# Reshaping a nanobody against a bacterial methyltransferase

The target was a SAM-dependent methyltransferase from Pseudomonadota, possibly a single domain of the full protein. The binding site lay mostly on its beta strands, a largely hydrophobic surface with a few polar and charged side chains.

Target sequence: METARAEAARRGLGNLDVRRGSAETLPCPDAAFDLVVTRHSAHHWHDVATGLREARRVLKPGGLAVIMDVVTPGSALLDTWLQSLELLRDPSHVRNYSVEEWRKMLAVAGFGPVTTSRFRLRLEFSSWIRRMNTPEVHVQAIRSLQGRAGAEIVRHFEMEADGSFTLDTMLMAAEG

Starting nanobody: EVQLVESGGGLVQAGGSLRLSCVASGIDYDLGLMAWYRQPPGNERDWVATIVLHVTFYADSVKGRFTVSRDNAKNTLYLQMNSLEPEDTATYYCWDFLRDIWGQGTLVTVSS

Modelled complex:
């Protein structure tokens, strides 16, 4: 979690002074930032509601919170598939939420209007596995599931022969 | 494979203007959160500007002189640079935050 925020700061998002810490207890004063960004880390948060309230707390009035993450598709079948692969790839995986779940959680945390953009993101299998040092037994399990995937799963994730696939991501911009 | 290609750099006199482009190659590319950085000769890469949807942020050194914008129909990010100063001399890079990819850079030289 902290790694994604630290990476954003090192890449110089300017108005964002990223501090290390648990998303649920940021070591930052109230209303300190114009822009708060999280990328590909919220699906590891154990308490998303608390993390979002902390993001809002450190954000200046009129500031912008940006969440970029993998989102689950609408159907239970596609959802179950996605969560299963993510957990096998990375045991610290908690949950990929849907766009609607994100909207609700942001509203409960007190954010204002939310603008949403959705993207398709292709993941090259070998690099995706290597980035997390996925154990070989889990790689074999992922490949086994992919070999048995039904047509709807193959079509949605645009699955390729080498295991590469395409999933759904989003960017949500919420006013503080 | 997605690539970012900057263009529009060149030699310009102080007080002049240039418009840089960053074209994203790829099907159905949404620029999302994009930024411009610059690397002056012999120095580290510095942040210039960020655009998130329609909200923009600028480094203090360029506020009022530079404008970041984008055209999603053309998958292109722009940096309009006005009132250029010799201190603006640098290689300019675009960055896609979501995908963590950089362009190759385009050189801007501002002569006094």
């Amino acid at each position: 979690m902290e790694t994604a925020r630290a990476e954003a700061a090192r890449r110089g998002l300017g108005n964002l002074d990223v501090r290390r810490g648990s998303a649920e207890t940021l070591p930052c004063p109230d209303a300190a930032f114009d822009l708060v960004v999280t990328r590909h880390s919220a699906h590891h948060w154990h308490d998303v509601a608390t993390g979002l309230r902390e993001a809002r707390r450190v954000l200046k009035p009129g500031g912008l919170a940006v969440i970029m993450d993998v989102v689950t598709p609408g159907s239970a079948l596609l959802d179950t598939w996605l969560q299963s692969l993510e957990l096998l790839r990375d045991p610290s995986h908690v949950r990929n939420y849907s766009v609607e779940e994100w909207r609700k959680m942001l509203a409960v945390a007190g954010f204002g209007p939310v603008t949403t953009s959705r993207f398709r993101l292709r993941l090259e299998f070998s690099s995706w596995i290597r980035r997390m040092n996925t154990p070989e037994v889990h790689v074999q399990a992922i490949r086994s599931l992919q070999g048995r995937a039904g047509a709807e799963i193959v079509r949605h994730f645009e699955m390729e022969a080498d295991g590469s696939f395409t999933l759904d991501t989003m960017l949500m911009a919420a006013e503080g | 494979e997605v690539q970012l290609v900057e263009s529009g750099g060149g030699l310009v006199q102080a007080g002049g203007s240039l418009r840089l482009s960053c074209v994203a190659s790829g099907i159905d590319y949404d620029l999302g959160l994009m930024a411009w950085y610059r690397q002056p000769p012999g120095n580290e890469r510095d942040w210039v500007a960020t655009i998130v949807l329609h909200v923009t942020f600028y480094a203090d050194s360029v506020k009022g002189r530079f404008t970041v914008s984008r055209d999603n129909a053309k998958n292109t990010l722009y940096l309009q640079m006005n009132s250029l100063e010799p201190e603006d001399t640098a290689t300019y890079y675009c960055w896609d935050f979501l995908r963590d990819i950089w362009g190759q850079g385009t050189l801007v030289t501002v002569s006094s």

Residues are numbered sequentially along each chain, without an antibody numbering scheme. All structures and binding effects here were computed, and none was measured in an experiment. Each round was compared with the baseline, the best design up to that point.

## Round 1: V52W/F97I

V52W in CDR2 and F97I in CDR3 sharply decreased predicted affinity. The binder's Val52 had rested against target Leu64 and Val66, and its Phe97 against Val37, Arg39 and Met68. The variant could not be placed reliably. Tryptophan may have been too bulky, but either substitution could have been responsible.

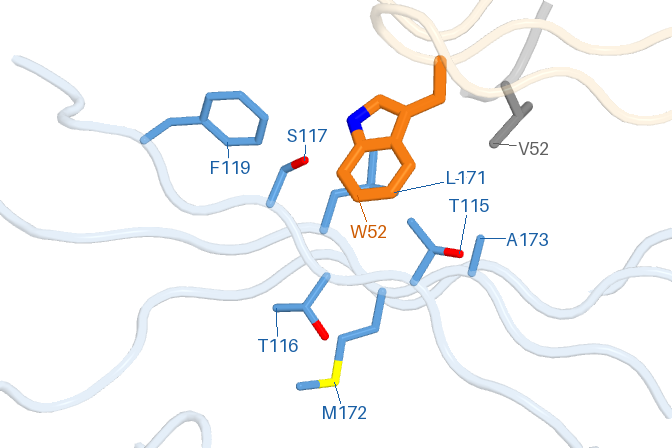
V52W near Thr115, Phe119 and Leu171, with the old side chain in gray, the new one in orange and target residues in blue. These views use one predicted model apiece and draw its polar contacts as dashes; a bond that most other predictions lack is treated as absent in the text.

## Round 2: D30I/F57Y

D30I in CDR1 and F57Y in CDR2 left predicted affinity about the same. Binder position 30 lost its contact with target Phe119, while the ring at 57 left Leu35 and only grazed Asp34 and Leu64. A new contact between binder Leu98 and target His40 may have compensated.

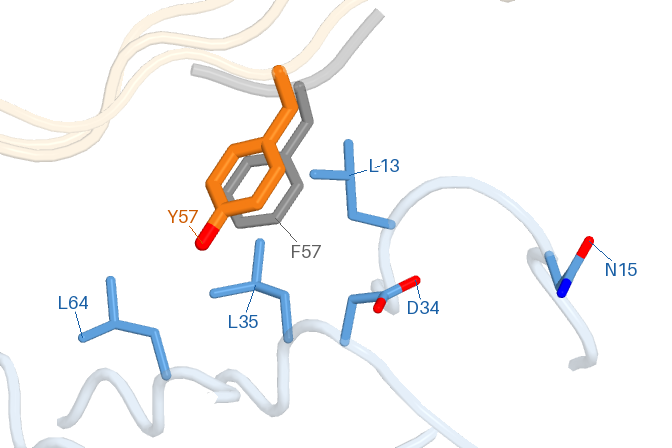
F57Y beside target Asp34, Leu35 and Leu64.

## Round 3: F57Y/D100E

Pairing F57Y with D100E in CDR3 gave what was expected to be a weaker binder. In the baseline, Phe57 lay on target Leu35 and Asp100 just reached target Arg39. The variant's position was too uncertain for contacts to explain the loss.

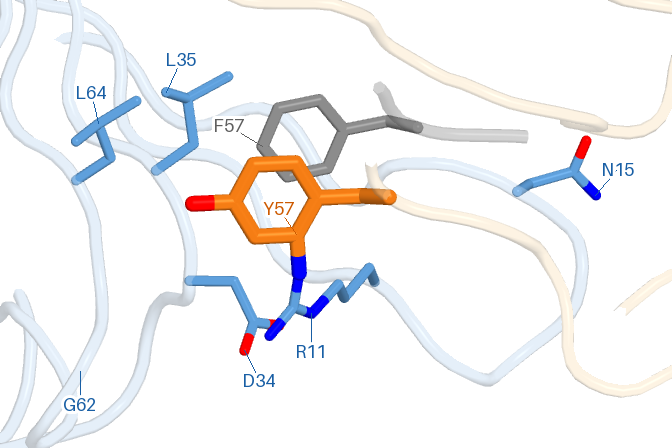
F57Y with target Asn15, Asp34, Leu35 and Leu64.

## Round 4: G32S/L33G

Predicted affinity decreased with G32S/L33G in CDR1. Gly32 had skimmed target Leu171, and Leu33 had leaned on target Val37. No dependable binding arrangement emerged, possibly because glycine at 33 left no side chain to cover that hydrophobic spot.

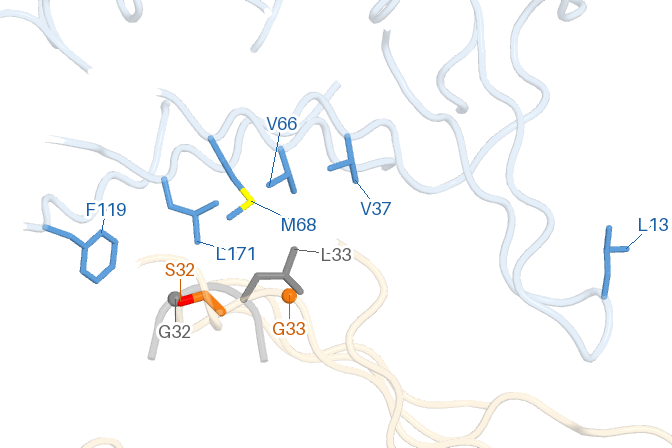
G32S/L33G near target Val37, Val66, Met68 and Leu171.

## Round 5: Y58F/D100E

Y58F in CDR2, together with D100E, made no real difference to predicted affinity. Position 58 went from no stable contact to brushing target Gly12. The longer Glu100 formed salt bridges with target Arg5 and Arg39, but binder Phe97 lost target Val37. Exposed salt bridges often add little, since water competes for the charges.

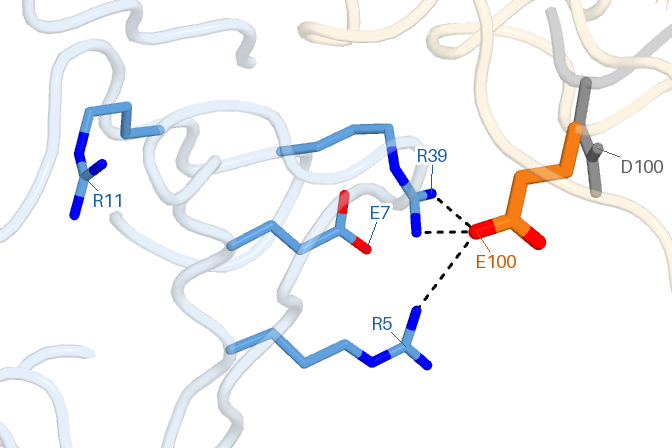
D100E among target Arg5, Glu7, Arg11 and Arg39.

## Round 6: D100E

On its own, D100E left predicted affinity essentially unchanged. This time the glutamate sat near the like charge of target Glu7, so the earlier salt bridges were not a consistent feature. The result hinted that F57Y had contributed to the loss in round 3, although round 2 had tolerated it.

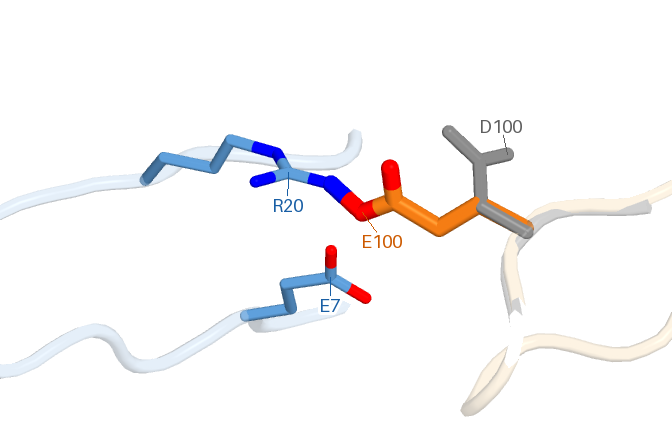
D100E near target Glu7 and Arg20, with the old binder laid onto the new pose.

## Round 7: L33F/V55L

L33F in CDR1 with V55L in CDR2 was expected to be a far weaker binder. Leu33 had contacted target Val37, and Val55 target Leu64. Both replacements added hydrophobic bulk, but without a trustworthy model of the complex, the cause remained open.

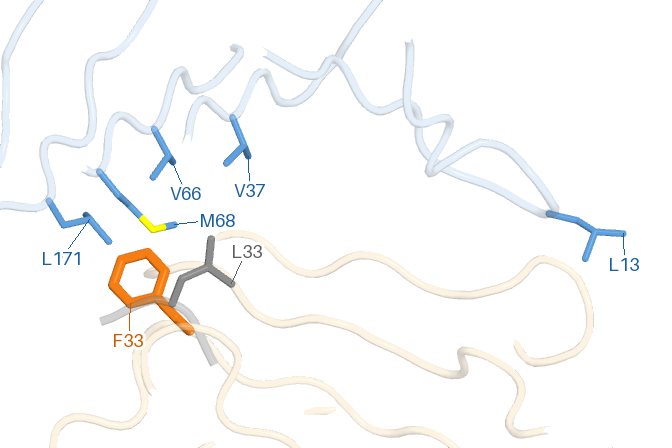
L33F facing target Val37, Val66, Met68 and Leu171.

## Round 8: T50S/R99D

T50S in CDR2 and R99D in CDR3 decreased predicted affinity. Neither original residue had held a stable contact with the target, and the variant found no convincing placement. The contacts did not explain this result.

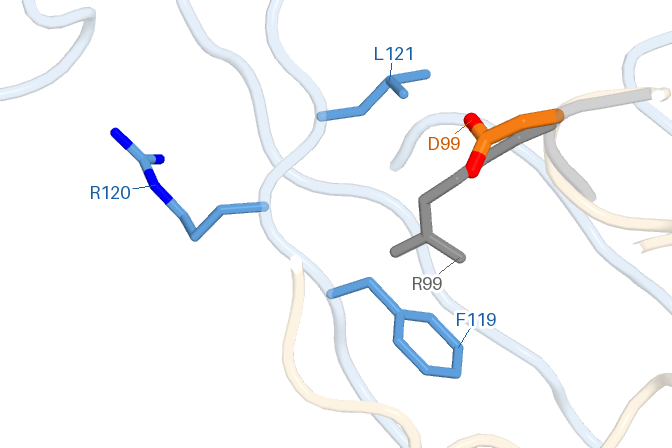
R99D near target Phe119, Arg120 and Leu121, with the variant laid onto the earlier design's pose.

## Round 9: V55Y

With V55Y in CDR2, predicted affinity increased. Valine had touched only target Leu64. Tyrosine kept that contact and extended to target Glu175, forming a hydrogen bond, while the nanobody shifted and its framework Trp47 left target Gly14. A ring tipped with a hydroxyl plausibly suited this boundary between hydrophobic and charged surface. V55Y entered the baseline.

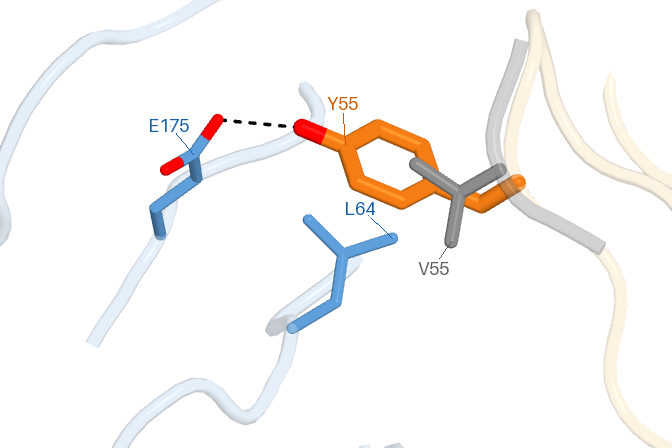
V55Y beside target Leu64 and Glu175.

## Round 10: V52I/L98I

V52I in CDR2 plus L98I in CDR3 was expected to be a weaker binder. Ile52 kept valine's contacts and added target Leu35. Ile98 retained target Met68 but lost Phe119 and a backbone hydrogen bond to His40, and binder Asp100 lost its salt bridge to target Arg39. Isoleucine branches closer to the backbone than leucine, which may have fitted position 98 poorly.

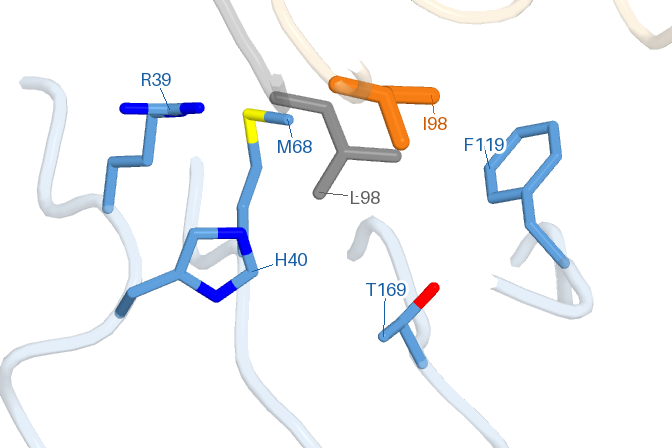
L98I with target Arg39, His40, Met68 and Phe119.

## Round 11: W95Y/R99P

Predicted affinity held roughly steady after W95Y/R99P in CDR3. Neither position did more than graze the target, before or after. As the nanobody shifted, its Leu33 gained target Met68, while its Phe97 and Leu98 lost Met68 and Phe119, respectively.

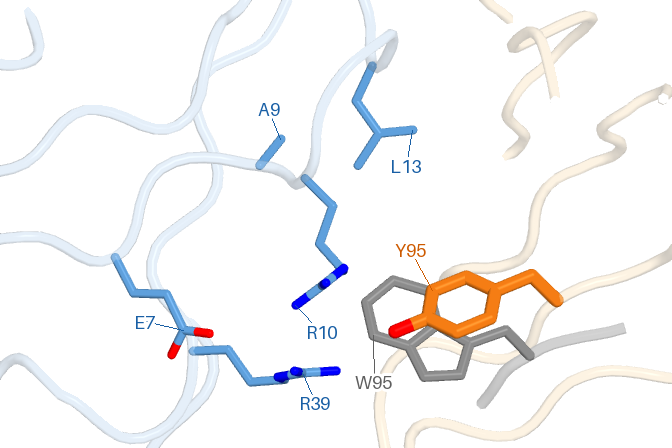
W95Y near target Glu7, Leu13 and Arg39.

## Round 12: G32N/L33F

G32N/L33F in CDR1 produced what was expected to be a stronger binder. Leu33 had by now only skimmed the strands, whereas Phe33 pressed against target Phe119 and Leu171. Asn32 made no stable contact, and in the shifted complex binder Lys63 formed a salt bridge with target Asp34.

The larger ring may have filled the hydrophobic surface better. However, L33F was not tested alone and had also been part of the loss in round 7, so context probably mattered. Both substitutions joined V55Y in the baseline.

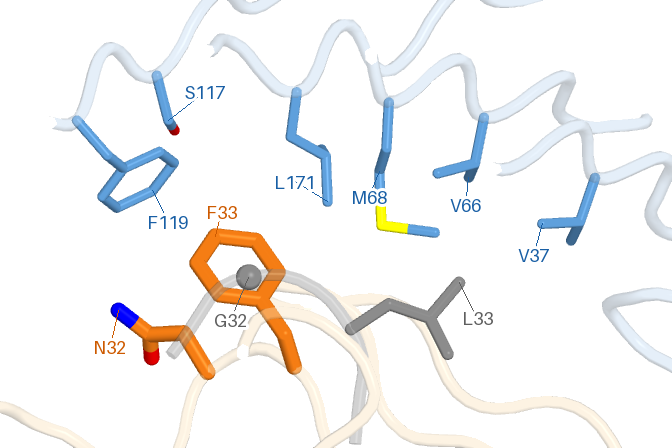
G32N/L33F near target Val37, Ser117, Phe119 and Leu171.

## Round 13: F33L/F57Y

F33L/F57Y caused a large decrease in predicted affinity. Leucine at 33 reached target Met68 in place of Phe119 and Leu171. Phe57 had been seated on target Asp34, Leu35 and Leu64, but tyrosine only brushed Asp34 and Leu64. Loosening both patches at once may explain the size of the drop.

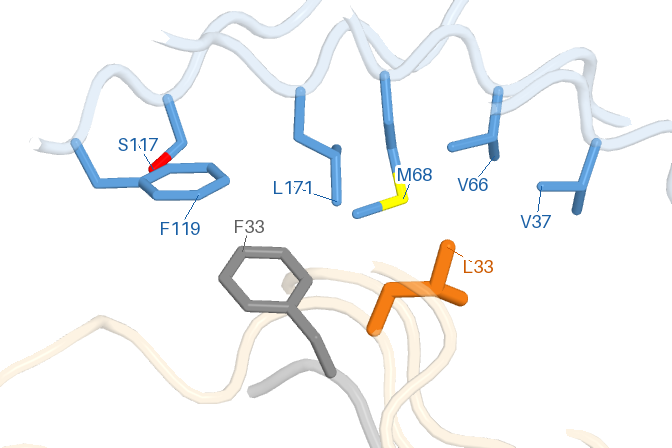
F33L facing target Met68, Phe119 and Leu171.

## Round 14: L53S/F97S

L53S in CDR2 and F97S in CDR3 left predicted affinity about level. Ser53 scarcely reached target Thr115, where leucine had rested. Ser97 gave up target Leu13 and Met68 but kept the backbone hydrogen bond to Arg39. New contacts, including a hydrogen bond from binder Asn32 to target Ser117, may have offset the losses.

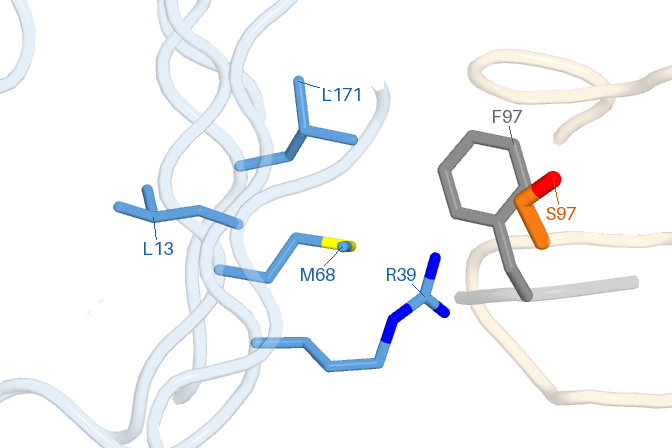
F97S with target Leu13, Arg39 and Met68.

## Round 15: R99D

R99D alone was expected to be a much weaker binder. Arg99 had merely grazed target Phe119, and aspartate gained a salt bridge to target Arg39. Yet the nanobody moved, with its Phe33 trading target Phe119 for Val66 and Met68, and its Val52 trading Val66 for Leu35. The charge reversal may have drawn the interface into a poorer arrangement.

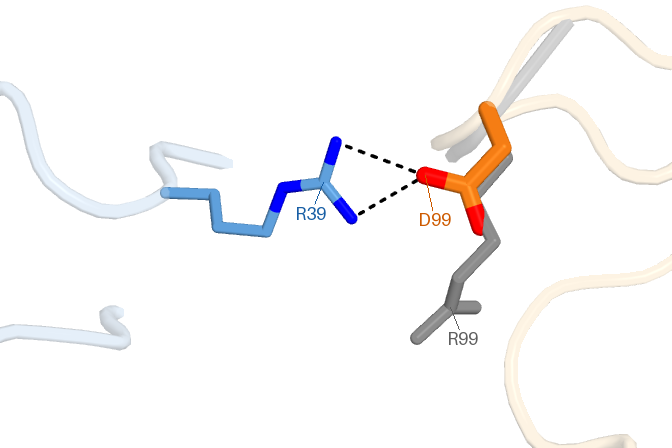
R99D beside target Arg39, with the old binder laid onto the new pose.

## Round 16: L53F/D100E

L53F in CDR2 and D100E in CDR3 increased predicted affinity. Leu53 had contacted only target Thr115, while phenylalanine spread across Thr115 to Ser117 and Leu171 to Ala173. Glu100 added a salt bridge to the existing contact with target Arg39, and binder Asn32 hydrogen-bonded to target Ser117.

Since D100E alone had been neutral on the starting design, the flat ring spanning two strands seemed the likelier contributor, though it was never isolated. Both substitutions were carried into the baseline.

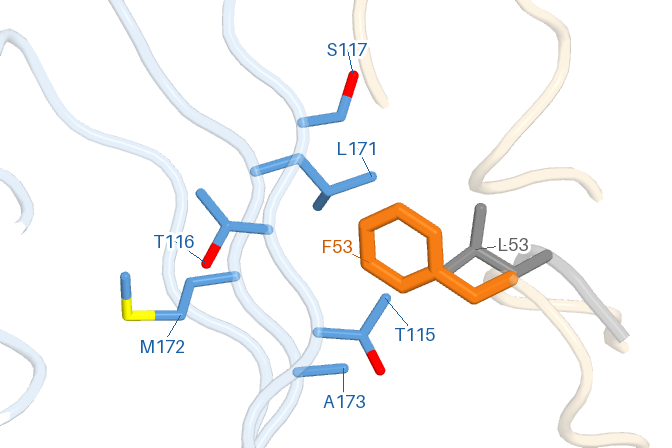
L53F over target Thr115, Ser117, Leu171 and Ala173.

## Round 17: F57H/L98A

Predicted affinity decreased after F57H in CDR2 and L98A in CDR3. His57 kept target Leu64 but lost Asp34 and Leu35. Ala98 hardly reached target Met68 and lost both Phe119 and a backbone hydrogen bond to Arg39. Reduced hydrophobic coverage at either position could account for the result.

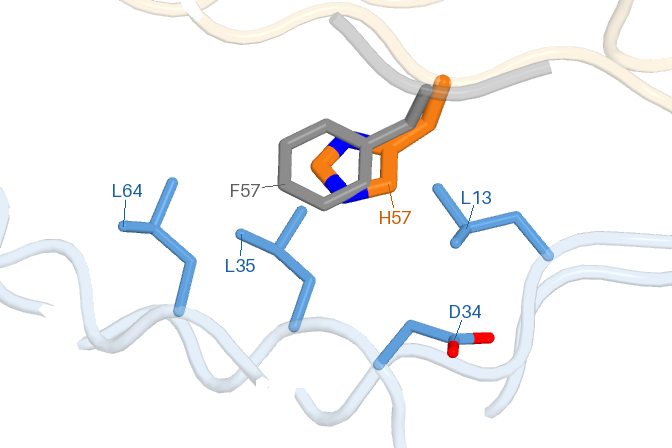
F57H beside target Asp34, Leu35 and Leu64.

## Round 18: Y55V

Y55V, a return to the original CDR2 residue, left predicted affinity about the same. Valine still touched target Leu64 but lost the hydrogen bond to Glu175. Tyrosine's earlier advantage apparently mattered less once the rest of the interface had changed. The baseline kept Tyr55.

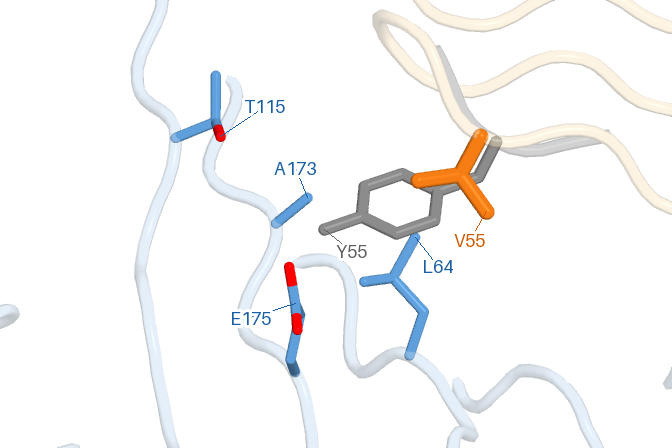
Y55V near target Leu64 and Glu175.

## The resulting design: G32N/L33F/L53F/V55Y/D100E

The best design came from round 16. It had a confidently modelled interface and was expected to be a far stronger binder than the starting nanobody.

Final sequence: EVQLVESGGGLVQAGGSLRLSCVASGIDYDLNFMAWYRQPPGNERDWVATIVFHYTFYADSVKGRFTVSRDNAKNTLYLQMNSLEPEDTATYYCWDFLREIWGQGTLVTVSS

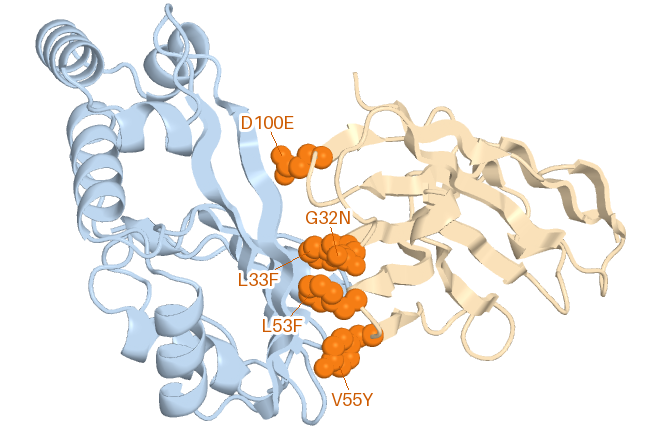
The final complex, with the target in pale blue, the binder in pale orange and the side chains of G32N/L33F/L53F/V55Y/D100E as orange spheres.

## What this target wants from a binder

The predictions favored broad hydrophobic coverage of the strands, mainly by aromatic rings. Binder Phe33 covered target Val37, Val66, Met68 and Leu171, Phe53 spanned the strands carrying Thr115 and Ala173, and Phe57 sat on Asp34, Leu35 and Leu64. Aliphatic side chains completed the surface, with binder Val52 on target Val66 and binder Leu98 on Met68 and Phe119.

Polar contacts appeared to play a supporting role. The binder's Asn32, Tyr55 and Glu100 paired with target Ser117, Glu175 and Arg39, respectively, but tyrosine's benefit depended on context and glutamate alone brought no gain.

The clearest thing to avoid was aspartate at binder position 99, even when it made a salt bridge. The predictions also disfavored variants that enlarged Val52, shrank position 33 or replaced Leu98, and no variant with a more polar ring at 57 improved on its baseline. Those substitutions all came in pairs, so each warning is tentative.